Mutating an antibody Fv against a bacterial secretion system C-terminal sorting domain-containing protein

Target sequence: MSGIKVYPNPAQTQFTVTGITENSNITVTDMMGKVVYQTTSTTANQIQINATNWAKGLYIVQVKGNQSSTALKIIKK

Starting Fv: VH: EVQLVESGGGLVQPGGSLRLSCAASGFTLYKYFLHWVRQAPGKGLEWLGEILPRFGFTDYADSVKGRFTISADTSKNTAYLQMNSLRAEDTAVYYCARSDIEDDEEPMDYWGQGTLVTVSS VL: DIQMTQSPSSLSASVGDRVTITCRASQDVDDDLAWYQQKPGKAPKLLIYSADTLESGVPSRFSGSGSGTDFTLTISSLQPEDFATYYCQQIDSTYITFGQGTKVEIK

Computed backbone of the complex, before any changes:
Amino acid sequence: MSGIKVYPNPAQTQFTVTGITENSNITVTDMMGKVVYQTTSTTANQIQINATNWAKGLYIVQVKGNQSSTALKIIKK
Amino acid sequence: EVQLVESGGGLVQPGGSLRLSCAASGFTLYKYFLHWVRQAPGKGLEWLGEILPRFGFTDYADSVKGRFTISADTSKNTAYLQMNSLRAEDTAVYYCARSDIEDDEEPMDYWGQGTLVTVSS
Amino acid sequence: DIQMTQSPSSLSASVGDRVTITCRASQDVDDDLAWYQQKPGKAPKLLIYSADTLESGVPSRFSGSGSGTDFTLTISSLQPEDFATYYCQQIDSTYITFGQGTKVEIK
């Protein structure tokens, strides 16, 4: 569907969202529904996210642009 | 009691389309992973994809990406598998299964009994 | 994708036998491995998760072991109801994959 990817997955301290081709809102949410990261990417085709203080577990990365919406799962170890 | 019931299987010609349903009861589908897994006659299990409705998350195996779409109607507690451009090799029993999200990468603890899809001229 | 290879593909055994089935992952999956039992015409049933933890209601004659890439399912004393096909499943990656299955038949 899209070229948006996250790596490394699993992540320890940080991960990168790549393949961003339009202005996008990026939100990362834990399984309780808590937003742990939120920003807008305006010109970057990738963004590095610091996860150092996140609890271990599963997170959803949502990348929403004008023409597309992508959700990816990432594991914090 | 947790239950999953697949329906919508049947005979379809190559190139055709079919929509399967997975009706859930005894739990709220919204909060769980719901998977589709198929098994061709005499063959093993093949994971097709998953949905996590709360977060709008779907993912697909490469073998079906672009042809199959997973969706959910949480008001009906039901997930769907839309299958397009069907081929003979898509002939299989199709299962839905759930997994919990509270632990990392939970296995599939409840399965439906399956619905047969036959793709034949 | 992580490929899961089971061995053997099939085996014949008698009631009371100790049965061992192996599963090898193409990459390290830590302990993110499950085992399923499937009888003909039925859906798979979860037996073991996290490599070595029995699902509720599963008889204690079933046990799992291993981590990383090499995993084993053991049935300590085979019972008539244990004749089935067994599948391993890795759940450590973005895509979920199953082993090809091991059929346990009556001798």

The site combined a hydrophobic strand surface (L58, I60, A71, L72, I75), the loop residues M31 and M32, and the lysines K56, K73 and K77. Binder residues carry the prefix VH or VL, unprefixed residues belong to the target, and numbering is sequential along each chain. Initially, VH F33, F55, F57 and I101 lay against the hydrophobic residues, VH E50 and E105 formed salt bridges with K73, and VL D30 and D92 did so with K77.

All structures and binding changes were computed, and none was confirmed by measurement. Each step was compared with the baseline, the best design up to that point.

1. VH F57→N with VL S93→K was predicted to impair binding severely. The phenylalanine had covered I60, A71, L72 and K73, whereas the serine had no stable contact. The variant could not be placed reliably on the target, plausibly because a small polar amide cannot replace a ring on a largely nonpolar surface.

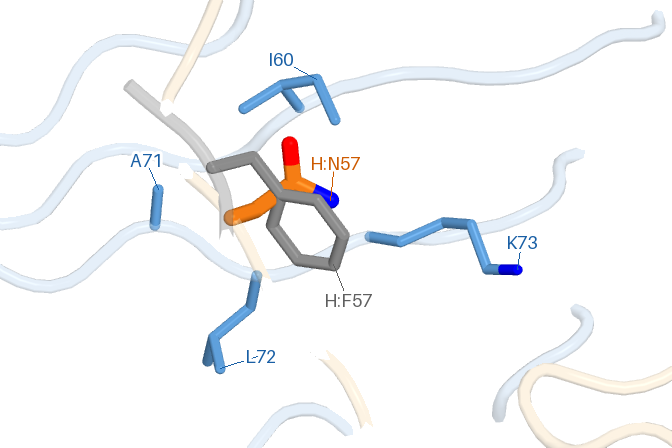
VH F57→N beside target I60, A71, L72 and K73, with the old side chain gray, the new one orange and target residues blue. These views use one predicted model apiece and draw its polar contacts as dashes; some don't hold up in repeat predictions, and the text doesn't count them.

2. With VH E50→L, F55→D and F57→I, predicted affinity fell steeply, and no dependable complex emerged. The mutations removed a salt bridge partner of K73 and both CDR-H2 rings, including the one at VH 55 that had touched T29, M31 and I60. Their separate costs could not be resolved.

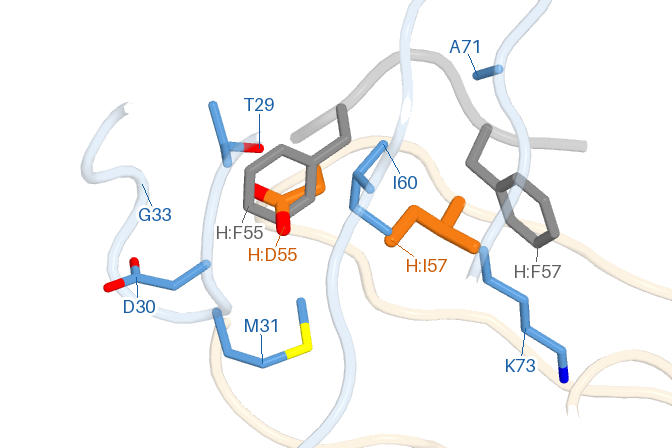
VH F57→I and F55→D with target T29, M31, I60, A71 and K73.

3. VH L52→M, VH F55→T and VL D30→I gave a much poorer predicted binder. Methionine settled against M31, but threonine kept only the I60 contact of the former ring and lost its backbone hydrogen bond to Q62. The Fv shifted, and both VL D30 and D92 lost their salt bridges with K77, suggesting that two anchors had loosened together.

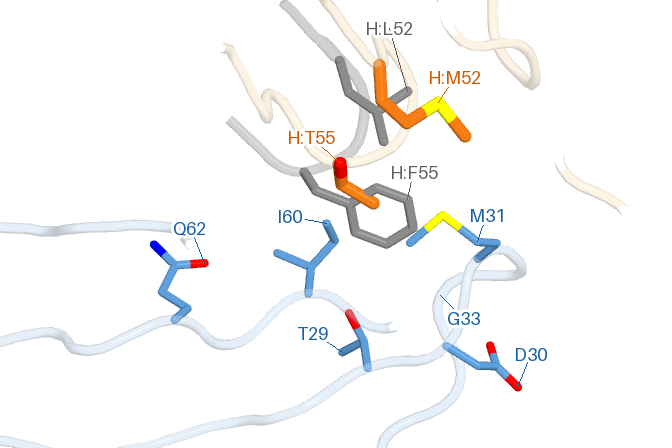
VH F55→T and L52→M with target T29, M31, I60 and Q62.

4. The pair VH L52→F and F57→L underperformed in silico. The new ring at VH 52 engaged M31, and VL D30 gained a salt bridge with K56, but the leucine missed I60 and VH F55 left T29. Hydrophobicity at VH 57 may be insufficient without the reach of a ring.

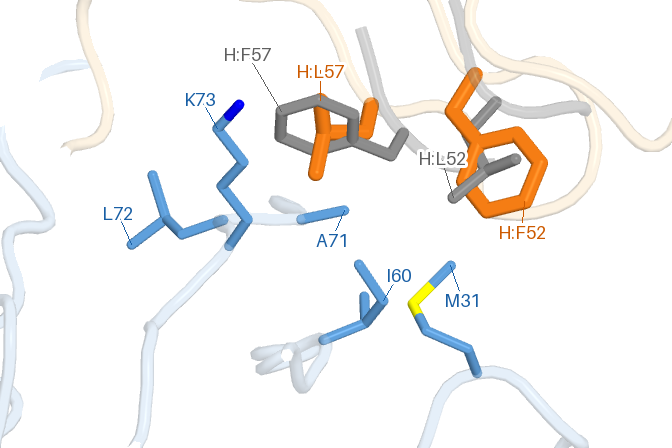
VH F57→L and L52→F with target M31, I60, A71, L72 and K73.

5. Combining VH F57→G with VL S93→V was predicted to weaken binding greatly. Glycine offered no side chain to the surface around I60 and A71, and the binding mode became uncertain. The resemblance to step 1, despite a different residue at VL 93, pointed to the missing ring.

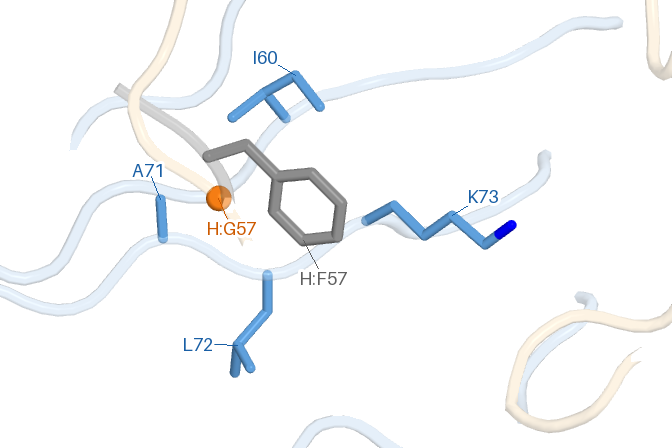
VH F57→G with target I60, A71, L72 and K73.

6. VH F33→G and D104→R left predicted affinity about the same, and the baseline stood. Glycine gave up L58, but the arginine, still beside G57, reached it, as did VH E106. This may have offset both the lost ring and the positive charge brought close to K77.

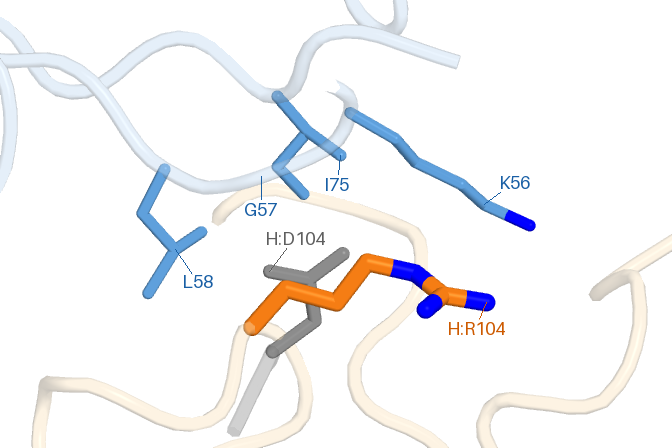
VH D104→R with target K56, G57, L58 and I75.

7. VH F57→Y with D104→I was predicted to improve binding, and both mutations entered the baseline. Tyrosine preserved the ring's contacts with I60, A71, L72 and K73, while VH 104 moved from G57 to I75. Exchanging a carboxylate for a branched hydrocarbon probably suited that nonpolar partner, although neither mutation was tested alone.

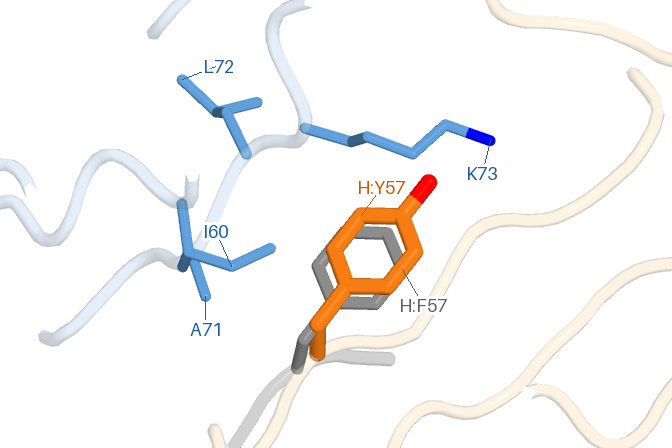
VH F57→Y with target I60, A71, L72 and K73.

8. After VH G56→S, VH Y57→E and VL T94→L, predicted affinity dropped sharply. Serine only grazed A71, as glycine had, and leucine reached K73. Glutamate retained the tyrosine's neighbours, but VH F55 lost T29 and its hydrogen bond to Q62. A charge on this mostly nonpolar patch may have been costly even with the contacts preserved.

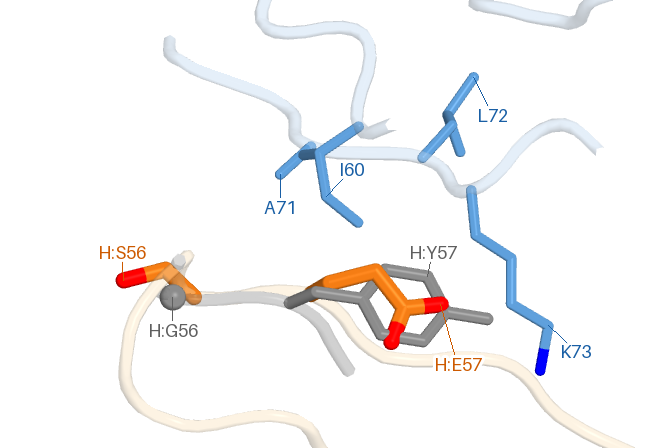
VH Y57→E and G56→S with target I60, A71, L72 and K73.

9. VH F33→V, VL D30→A and VL T94→N underperformed by a wide margin in silico. Asparagine hydrogen-bonded to the K73 backbone, and VH E106 paired with that lysine. However, valine lost the ring's contacts with L58 and K73, alanine could not bridge to K77, and VH F55 released Q62. Since removing VH F33 had been tolerated in step 6, the lost acid was a plausible contributor.

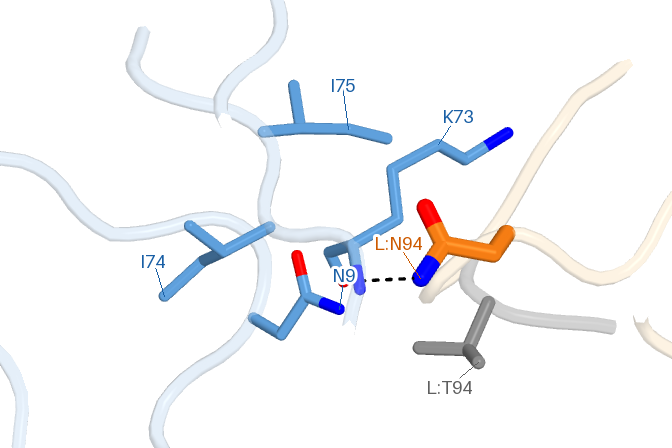
VL T94→N with target N9, K73, I74 and I75.

10. VH R54→I with I101→W was predicted to weaken binding. Isoleucine could not reproduce the arginine's hydrogen bonds to the backbone of M31 and M32. Tryptophan extended VH 101 from M31 to target D30, L58 and I60, but VH F55 lost M31 and Q62, and VH Y57 lost I60. The bulky indole appeared to compete with the CDR-H2 rings.

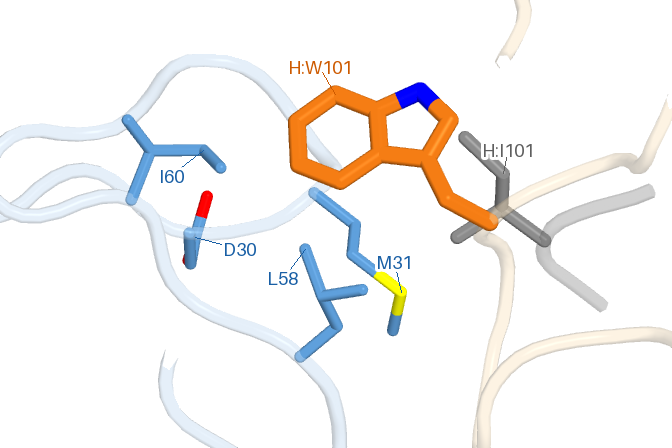
VH I101→W with target D30, M31, L58 and I60.

11. The combination of VH E50→S, VH F55→G and VL D92→Y was a far poorer predicted binder, and its position on the target remained unresolved. It removed acids that had paired with K73 and K77, along with the ring over T29, M31 and I60. As in step 2, VH E50 and F55 were lost together, so their roles remained confounded.

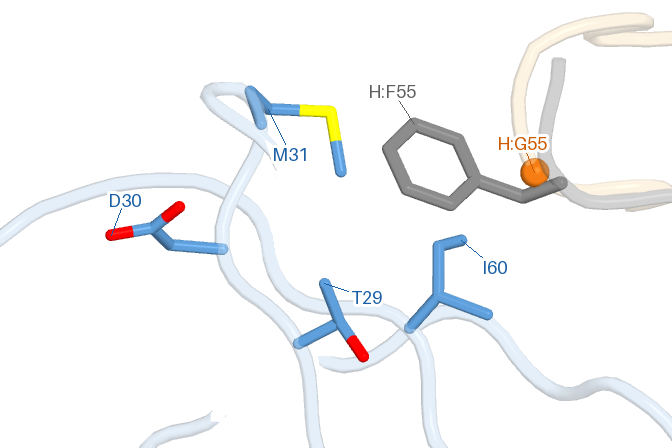
VH F55→G with target T29, D30, M31 and I60, the variant laid onto the earlier design's pose.

12. With VH E102→L, VL D92→Y and VL S93→T, predicted affinity rose, and all three joined the baseline. Tyrosine traded the K77 salt bridge for contact with P10 and K77, perhaps using the lysine's hydrocarbon stem. VH 102 still had no stable partner and VL 93 only brushed I75, but VL T94 gained K73 and I75, and VH E105 gained L58. The tyrosine was therefore unlikely to explain step 11 by itself.

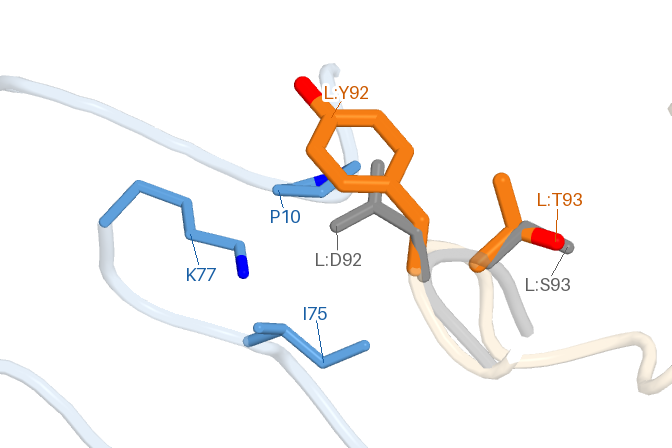
VL D92→Y and S93→T with target P10, I75 and K77.

13. VH I101→P with VL I91→S outperformed the baseline in silico and replaced it. The direct contacts hardly changed, with proline still on M31 and serine at the edge of I75. Nearby, VH L102 reached M31 and VH I104 added G57 and L58, while VH E105 left L58 and K73. Proline may have reshaped CDR-H3 to present its hydrophobic residues, although the serine could also have contributed.

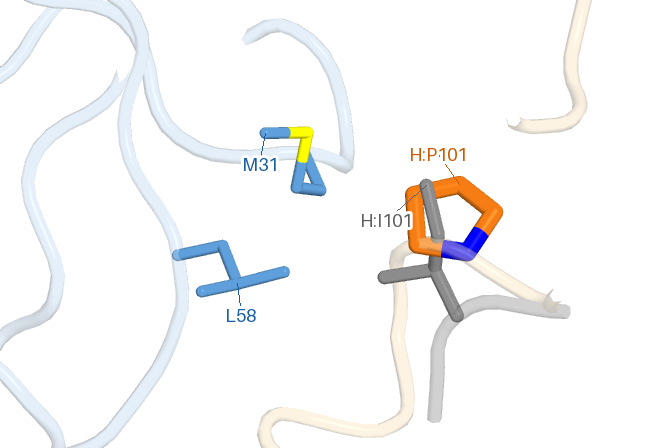
VH I101→P with target M31 and L58.

14. VH I104→P with VL S91→V made little difference to predicted binding and was not retained. Proline lost the isoleucine's contacts with K56, G57, L58 and I75, valine had no lasting partner, and VH E106 lost its salt bridge with K73. The contacts did not explain why these losses were tolerated.

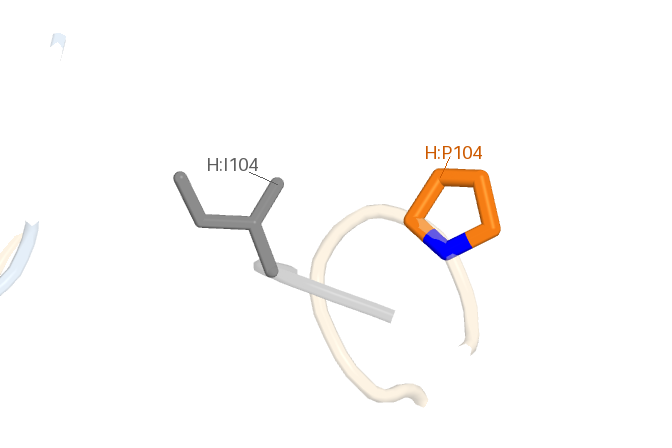
VH I104→P, with the old binder laid onto the new pose and no target residue close enough to be drawn.

15. VH P101→F and I104→Q were predicted to impair binding. Phenylalanine touched M31, as proline had, while the polar glutamine kept K56 and G57 but missed L58 and I75. Because those contacts had been dispensable in step 14, added bulk or the loss of proline's constraint at VH 101 seemed the likelier cause.

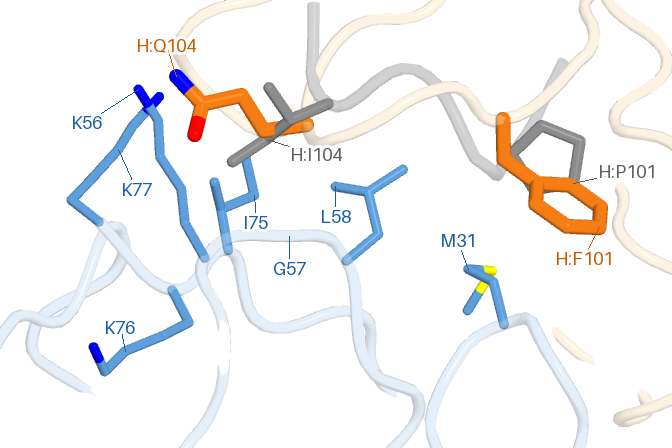
VH I104→Q and P101→F with target M31, K56, G57, L58 and I75.

16. VH R54→I, VL D32→P and VL Y92→R produced a poorer predicted binder. VH 54 lost what was by then a marginal contact with M31, M32 and G33. Proline removed a salt bridge with K77, and arginine, though still against P10, placed a like charge near that lysine, probably compounding the loss. VL T94 also left I75.

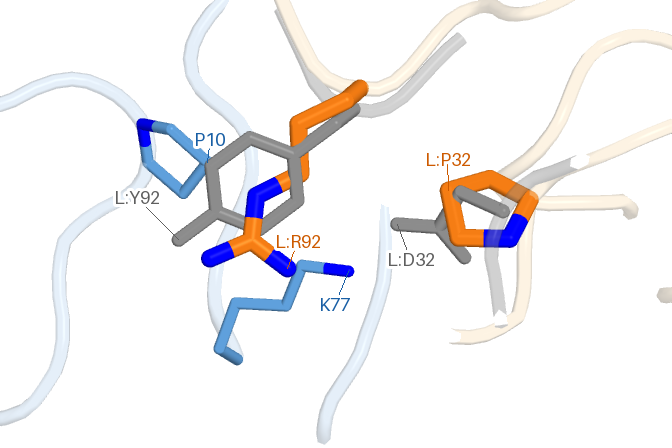
VL Y92→R and D32→P with target P10 and K77.

The best design was that of step 13, carrying VH F57→Y, I101→P, E102→L and D104→I with VL I91→S, D92→Y and S93→T. It was a far better predicted binder than the starting Fv, and its interface was modelled with confidence.

Final Fv: VH: EVQLVESGGGLVQPGGSLRLSCAASGFTLYKYFLHWVRQAPGKGLEWLGEILPRFGYTDYADSVKGRFTISADTSKNTAYLQMNSLRAEDTAVYYCARSDPLDIEEPMDYWGQGTLVTVSS VL: DIQMTQSPSSLSASVGDRVTITCRASQDVDDDLAWYQQKPGKAPKLLIYSADTLESGVPSRFSGSGSGTDFTLTISSLQPEDFATYYCQQSYTTYITFGQGTKVEIK

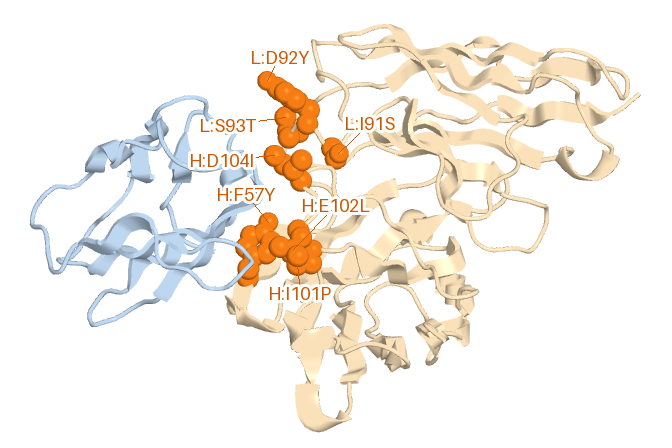
The final complex, with the target pale blue, the binder pale orange and side chains that differ from the start as orange spheres.

Although mutations were always tested in combination, the predictions most consistently favored aromatic rings in CDR-H2: phenylalanine at VH 55 over T29 and I60, and tyrosine or phenylalanine at VH 57 over I60, A71, L72 and K73. Every variant lacking either ring fared worse. Around M31, they favored compact nonpolar residues, namely VH L52, P101 and L102. VH I104 and F33 contacted L58, but each could be replaced in one combination without a predicted penalty.

At the lysines, the preferred design kept acids, with VH E50 and E106 facing K73 and VL D30 and D32 facing K77, while tyrosine at VL 92 covered P10 and K77. The predictions disfavored variants with large rings at VH 101, isoleucine for VH R54, or the loss of VH E50 or VL D30. A positive charge near K77 was tolerated at VH 104, but was disfavored at VL 92 when VL D32 was removed as well.